# An antibody Fv against GDP-mannose 4,6-dehydratase

The target was GDP-mannose 4,6-dehydratase from a Chloroflexota bacterium, and the sequence used may represent only one domain of the enzyme. The site considered here combined several strands with neighboring helices and loops, and it offered a mixture of charged, polar and hydrophobic side chains.

Target sequence: MTEKFLVTGGAGFTGSHLCEKLVHNGHHVVAIDDLSTGRLENIQHLRPLPNFQFVRETITNLQVLDHLTSEADIVVHR

Starting Fv: VH: DVQLQESGPSLVKPSQTLSLTCSVTGDSVSSFMWSWIRKFPGNRLEYMGYVSFLGLTEYNPSLKSRISITRDTSKNQYYLDLNSVTTEDTATYYCANDDKLYWGQGTLVTVSA VL: DIVLTQSPATLSVTPGNSVSLSCRASQSIDKYLHWYQQKSHESPRLLIKYASTLESGIPSRFRGRGRGTRFRLSINSVETEDFGMYFCQQAHEQLRTFGGGTKLEIK

Predicted starting complex, target first:
């Protein structure tokens, strides 16, 4: 079953590997990361895929985070 | 097969809001990225913005204060609202899927007094 | 912002000859570039995706190549139906951008 994931810290080391697995398994994934410690390089190969999207934003932006959380099936914090 | 069809007025007066609908069949607007693109007289293309599978939007900075892209997943449609239009907004407007790279047929919108 | 610069703006060719169109990115976009053809009064038609992958149904006389910042679309033995506009689009960023286009016209 296809799920919609929100992965915070998704451009970080562990977050990007999780995103890769979820995308590979056919899930829809949004990675949110402000790139303070995460690296865009870690997810660059995922960005053109139809089931992956990256949002450069801090999780302290509650308006954006609340919207994404309300739309996601599963939220994973990294 | 995915099909996208633009609909809306062909003539809009300056200062009004241009509103277009994209009707989608064959795929769900709750999946993938769905965009609006316009072609000006003179054959220049402009990517206006998108709405994605979690309802995220991102807009061309040149349009940010005037543009809104929304969707209705129950009707399988997504929409363009462009506020405060001028004659420079005269263009052919296309809806498109950015992941499967499908385009609608396009609709000419003329902004004239 | 990723700026795509297409050259030449206009390319005149006699049918049967081969041509090459250029698209240059202001920064690396790896292979994430698409090529479209657009004839008058038609929607853009996808030719090449991800720099070099020929779209199903597109004649093999079309070939894309490049990576990073420099990309080319080649048309071997141009046919009369090939005249029209050609656009590159970057898909490296979620907010896409287009090049200014190259008009391919009969010499």

Binder residues are marked HC for the heavy chain and LC for the light chain, numbered sequentially along each chain and not by an antibody scheme. All structures and outcomes were computed, and none was confirmed by experiment.

Each step mutated the reference, meaning the best design up to that point, and was compared with it. The first reference was the starting Fv, which the model could not place on the target with confidence.

## The light-chain loops and HC CDR-H1 and CDR-H2

Step 1 made LC Y50R in CDR-L2, which was computed to be about neutral. An aromatic side chain gave way to a long, positively charged one, a considerable change in chemistry. Neither version had a reliable binding geometry, so contacts could not explain the indifference. The starting Fv remained the reference.

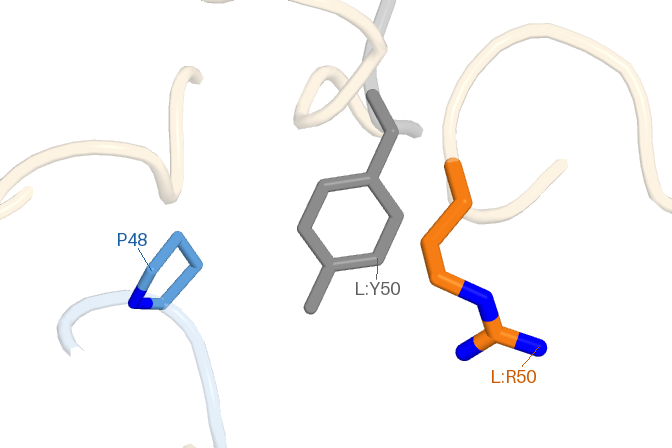
LC Y50R is shown with target P48, with the old side chain in gray, the new one in orange and the target residue in blue. Only one of the repeated predictions is pictured each time, with dashes for its possible hydrogen bonds; the text goes by what most predictions agree on, which may be fewer bonds.

In step 2, HC L56D in CDR-H2 was expected to hurt. The mutation exchanged a hydrophobic side chain for a short carboxylate, which is costly to remove from water unless it finds a polar partner. That cost may have mattered, although the placement was uncertain with either residue. Leucine was retained.

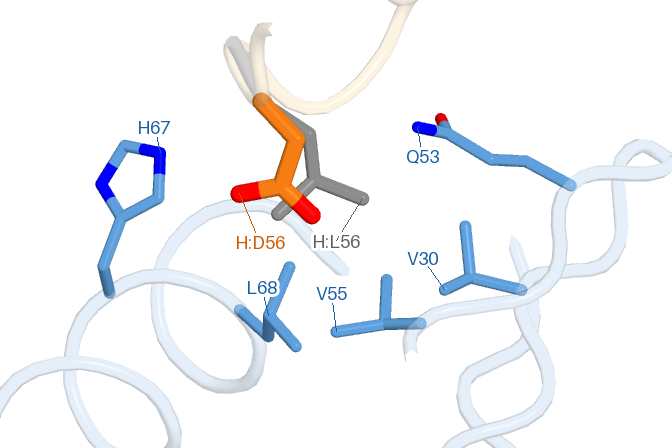
HC L56D is shown with target V30, Q53, V55, H67 and L68.

Step 3, LC Q94V in CDR-L3, left the Fv less likely to bind, by the model. Glutamine can both donate and accept hydrogen bonds at the end of a flexible side chain, whereas valine is short and nonpolar. Lost reach or polarity was a plausible cause, but there were no dependable contacts to check it against. The mutation was dropped.

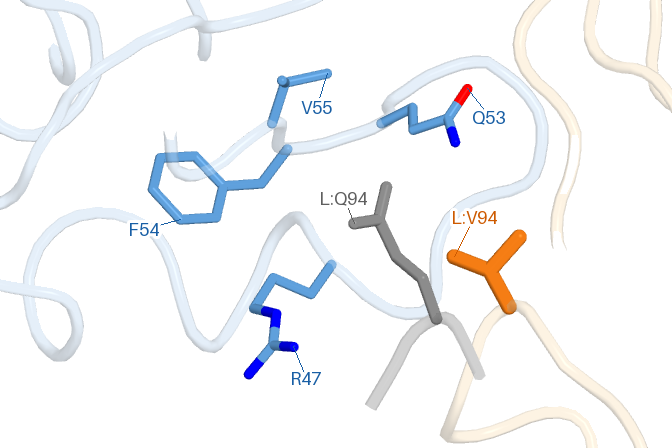
LC Q94V appears with target R47, Q53, F54 and V55.

Step 4 changed CDR-H1 and CDR-H2 together with HC S31A/L54R, and the pair was computed to be unfavorable. One mutation removed a hydroxyl group, and the other put a positive charge in place of a hydrophobic side chain. Their effects could not be separated, and the model still found no convincing arrangement of the complex. Neither was kept.

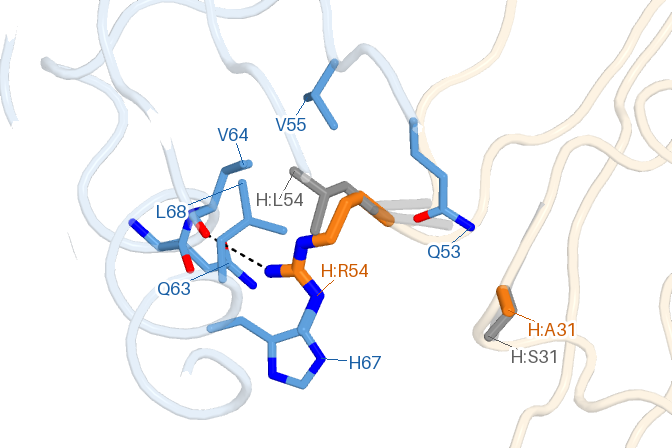
HC S31A/L54R is shown with target Q53, V55, Q63, V64, H67 and L68, with the old binder laid onto the new pose.

LC Y32M in CDR-L1, tried in step 5, was expected to reduce affinity. Methionine preserved some hydrophobic bulk but lacked the flat ring and the hydroxyl of tyrosine. With both structures uncertain, it was unclear which feature mattered. Tyrosine stayed.

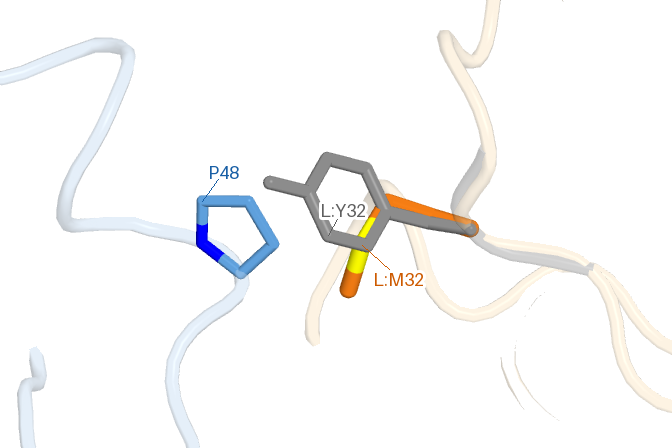
LC Y32M is shown with target P48, with the old binder superimposed on the new pose.

Step 6 introduced HC Y50E/F53L, both in CDR-H2, and was predicted to destabilize the complex. The loop lost two aromatic rings and gained a negative charge. Either mutation could have been responsible, and no trustworthy interface was available to distinguish them. The reference did not change.

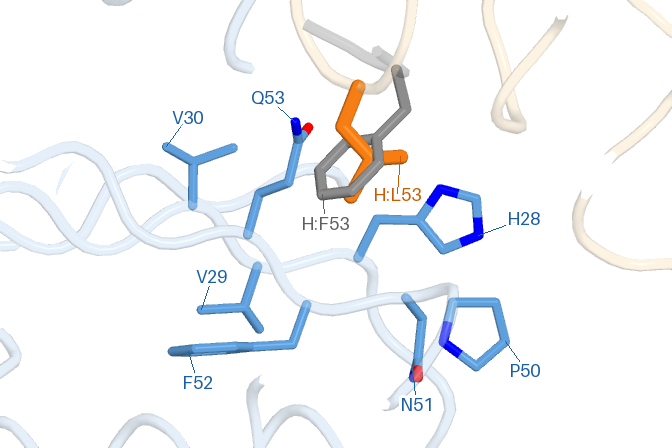
HC F53L is drawn with target H28, V29, V30, P50, N51, F52 and Q53.

In step 7, HC S52Y in the same loop was computed to be unfavorable and was set aside. Tyrosine also carries a hydroxyl, but holds it far from the backbone on a bulky ring. The position may have needed a small residue, an inference from chemistry alone because the binding mode remained unsettled.

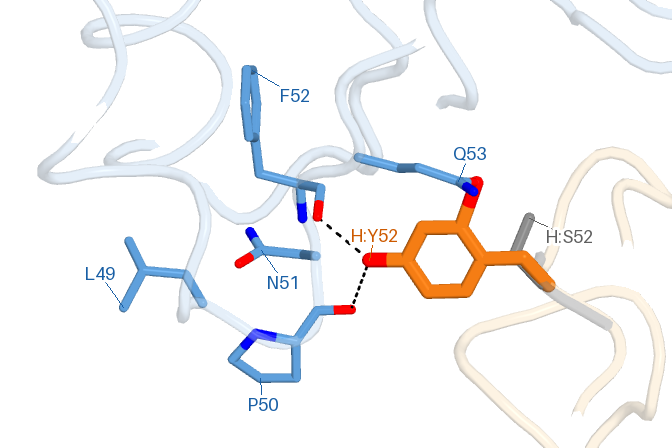
HC S52Y appears with target L49, P50, N51, F52 and Q53.

Step 8 tried HC F53K, also in CDR-H2, and the variant was less likely to bind, by the model. Unlike step 6, this changed the phenylalanine alone. It suggested that a flexible, charged side chain was a poor substitute for the ring, though neither design could be placed reliably. Phenylalanine was retained.

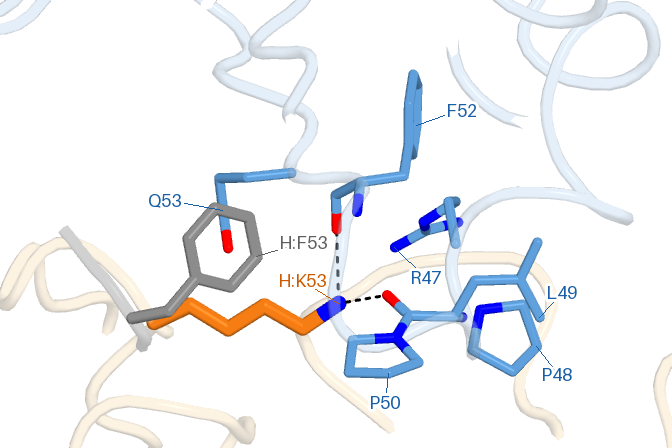
HC F53K is shown with target R47, P48, L49, P50, F52 and Q53, with the old binder laid onto the new pose.

## The heavy chain around target K4, H28 and Q53

Step 9 made HC S31H in CDR-H1, which was expected to enhance affinity. With serine the placement had been uncertain, but with histidine the model settled on a complex in which HC H31 lay against target K4 and H28. An imidazole ring is flat, polar and mostly uncharged at neutral pH, so it may have suited a surface formed by another histidine and the hydrocarbon stem of a lysine. This variant became the reference, and its contacts gave a basis for interpreting changes.

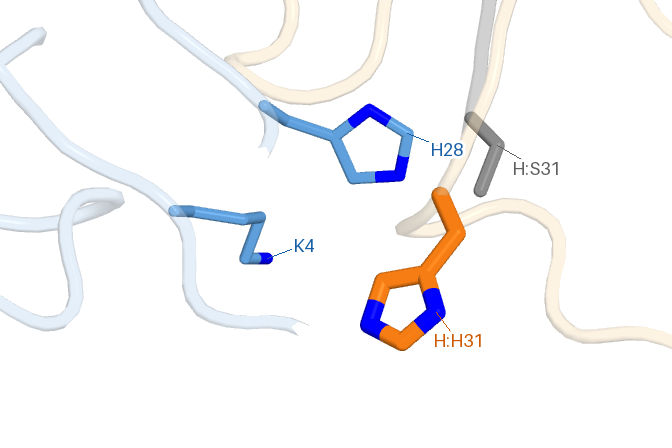
HC S31H is shown with target K4 and H28.

In step 10, HC F53V in CDR-H2 was predicted to destabilize the complex greatly. In the reference, the phenylalanine touched target H28, V29, V30, N51 and F52, bridging two separate stretches of the target chain. With valine, the model no longer found a dependable binding mode. Valine is hydrophobic too, so the result pointed to a need for the size and flat shape of the ring. The mutation was discarded.

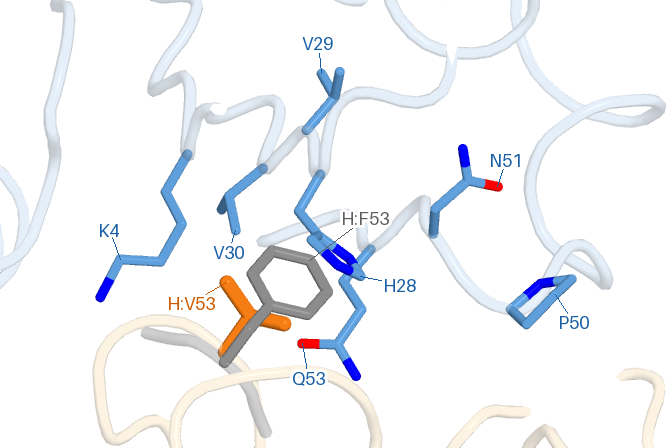
HC F53V is drawn with target K4, H28, V29, V30, P50, N51 and Q53.

Step 11 tested HC F53D, which was computed to be strongly unfavorable. The ring's contacts with the target stretches around V29 and F52 again gave way to an uncertain placement. Aspartate probably offered too little surface and brought a charge into a partly nonpolar patch. Lysine, valine and aspartate had each fallen short as single mutations, consistent with a preference for an aromatic residue, and HC F53 stayed.

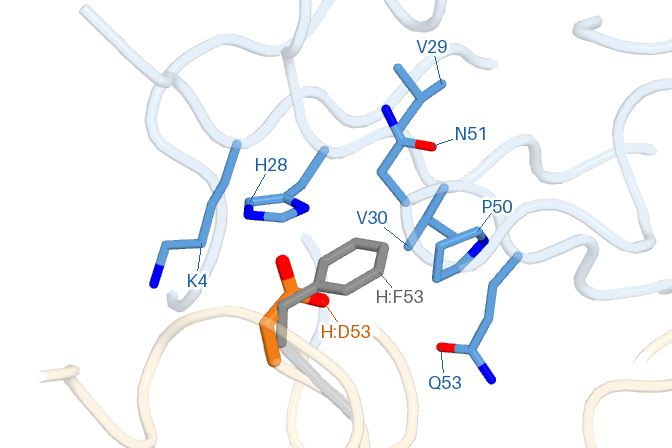
HC F53D is shown with target K4, H28, V29, V30, P50, N51 and Q53, with the variant laid onto the earlier design's pose.

With HC S52I in step 12, the Fv was far less likely to bind, by the model. This CDR-H2 serine had formed a hydrogen bond to target Q53, while the isoleucine variant had no well-defined interface. Isoleucine removed the hydroxyl and added branched bulk. Together with the tyrosine in step 7, this suggested that the position called for a small side chain with its polar group near the backbone. Serine was kept.

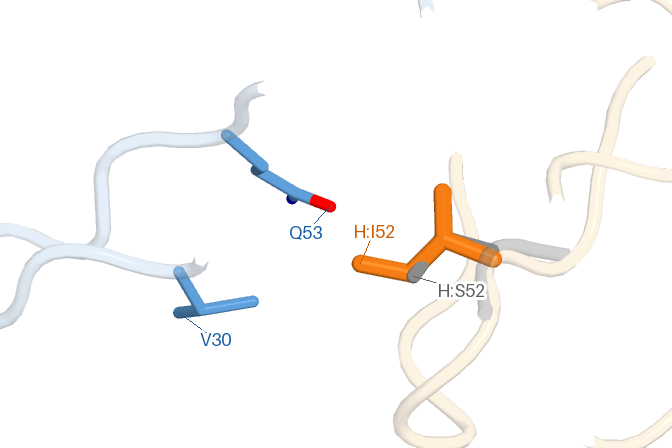
HC S52I appears with target V30 and Q53.

Step 13 returned to CDR-H1 with HC H31E, which was expected to hurt. Histidine had rested against target K4 and H28, and with glutamate the complex became uncertain again. A carboxylate might seem a natural partner for target K4, but exposed salt bridges often gain little because water competes for both charges. Since histidine fared better than both serine and glutamate, its ring seemed to be the useful feature. HC H31 remained.

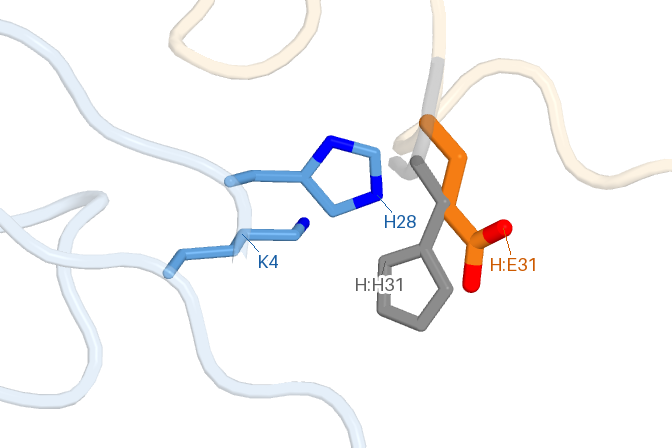
HC H31E is shown with target K4 and H28.

## CDR-H2 and the target's strands and helix

Step 14, HC L54F in CDR-H2, was predicted to stabilize the complex greatly. Leucine had contacted target K4, V30, L68, E71 and A72, with a backbone hydrogen bond to target H67. Phenylalanine preserved all of these and also reached target F5 and L6. The larger ring probably filled the space between the strands and the helix more completely, burying more nonpolar surface.

New hydrogen bonds appeared elsewhere as well. The backbone of HC F53 bonded to target K4, and LC Q94 bonded to target Q53 and to the backbone of target F52. Part of the gain may therefore have come from better seating of the whole Fv. The new reference carried HC S31H/L54F.

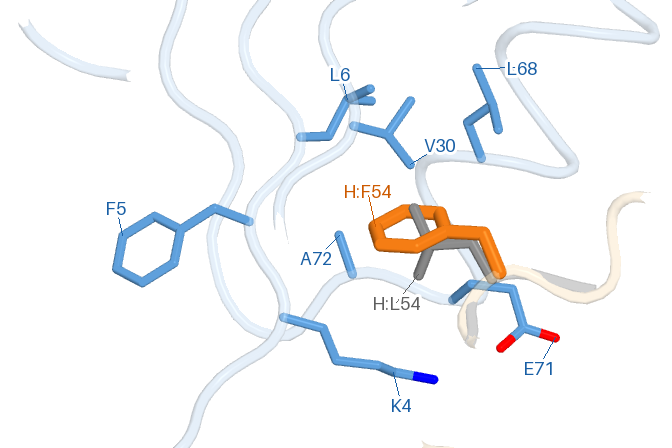
HC L54F is drawn with target K4, F5, L6, V30, L68, E71 and A72.

## CDR-H1 and the target loop around P50

In step 15, HC F32H/M33I in CDR-H1 was expected to help. At HC position 32, histidine kept the backbone hydrogen bond to target H28 but lost the packing that phenylalanine had made with that residue. At HC position 33, methionine had touched target Q53, whereas isoleucine met target P50.

A compact, branched hydrophobic side chain may have fitted the proline ring well. The mutations were made only together, however, so neither could be credited alone, and the contacts did not fully explain the gain. Both were carried forward.

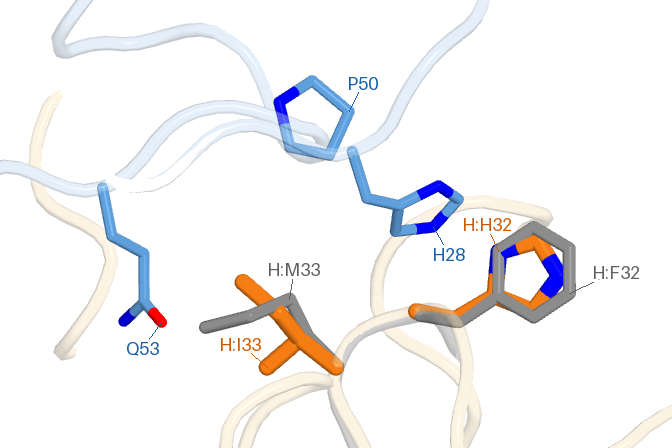
HC F32H/M33I is shown with target H28, P50 and Q53.

## The interface as a whole

The best design overall came from step 15 and carried HC S31H/F32H/M33I/L54F with an unchanged light chain. By the model, it was far more likely to bind than the starting Fv, and its interface was predicted with confidence.

Final Fv: VH: DVQLQESGPSLVKPSQTLSLTCSVTGDSVSHHIWSWIRKFPGNRLEYMGYVSFFGLTEYNPSLKSRISITRDTSKNQYYLDLNSVTTEDTATYYCANDDKLYWGQGTLVTVSA VL: DIVLTQSPATLSVTPGNSVSLSCRASQSIDKYLHWYQQKSHESPRLLIKYASTLESGIPSRFRGRGRGTRFRLSINSVETEDFGMYFCQQAHEQLRTFGGGTKLEIK

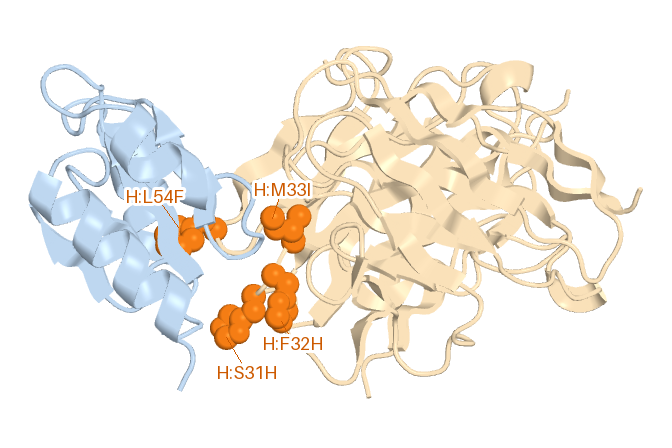
The whole final complex is shown with the target in pale blue, the binder in pale orange and the side chains that differ from the start as orange spheres.

Above all, the predictions favored adjacent aromatic residues in CDR-H2. HC F54 sat among the target's strand residues K4, F5, L6 and V30 and the nearby L68, E71 and A72, while HC F53 covered target H28, V29, N51, F52 and Q53. In CDR-H1 they favored HC H31 against target T2, K4 and H28, along with the pair HC H32 and I33, which met target H28 and P50 respectively.

Around target Q53, the favored design supplied neutral hydrogen-bonding groups: a small HC S52, the tyrosine HC Y50 and the amide of LC Q94, which also bonded to the backbone of target L49 and F52. Hydrophobic HC L56 lay against target Q53 and L68, and aromatic LC Y32 against target P48 and L49. In hindsight, these contacts offered plausible reasons for the losses in steps 2, 3 and 5. Other modelled contacts went untested, including HC D99 against target P50 and a salt bridge from framework HC R71 to target E71, which came with a nearby like charge on target K4.

The predictions argued against small or charged replacements for HC F53, bulk at HC position 52, acidic residues at HC positions 31 and 56, valine at LC position 94 and methionine at LC position 32. They favored rings at HC positions 31, 53 and 54, supported by uncharged polar partners for target Q53.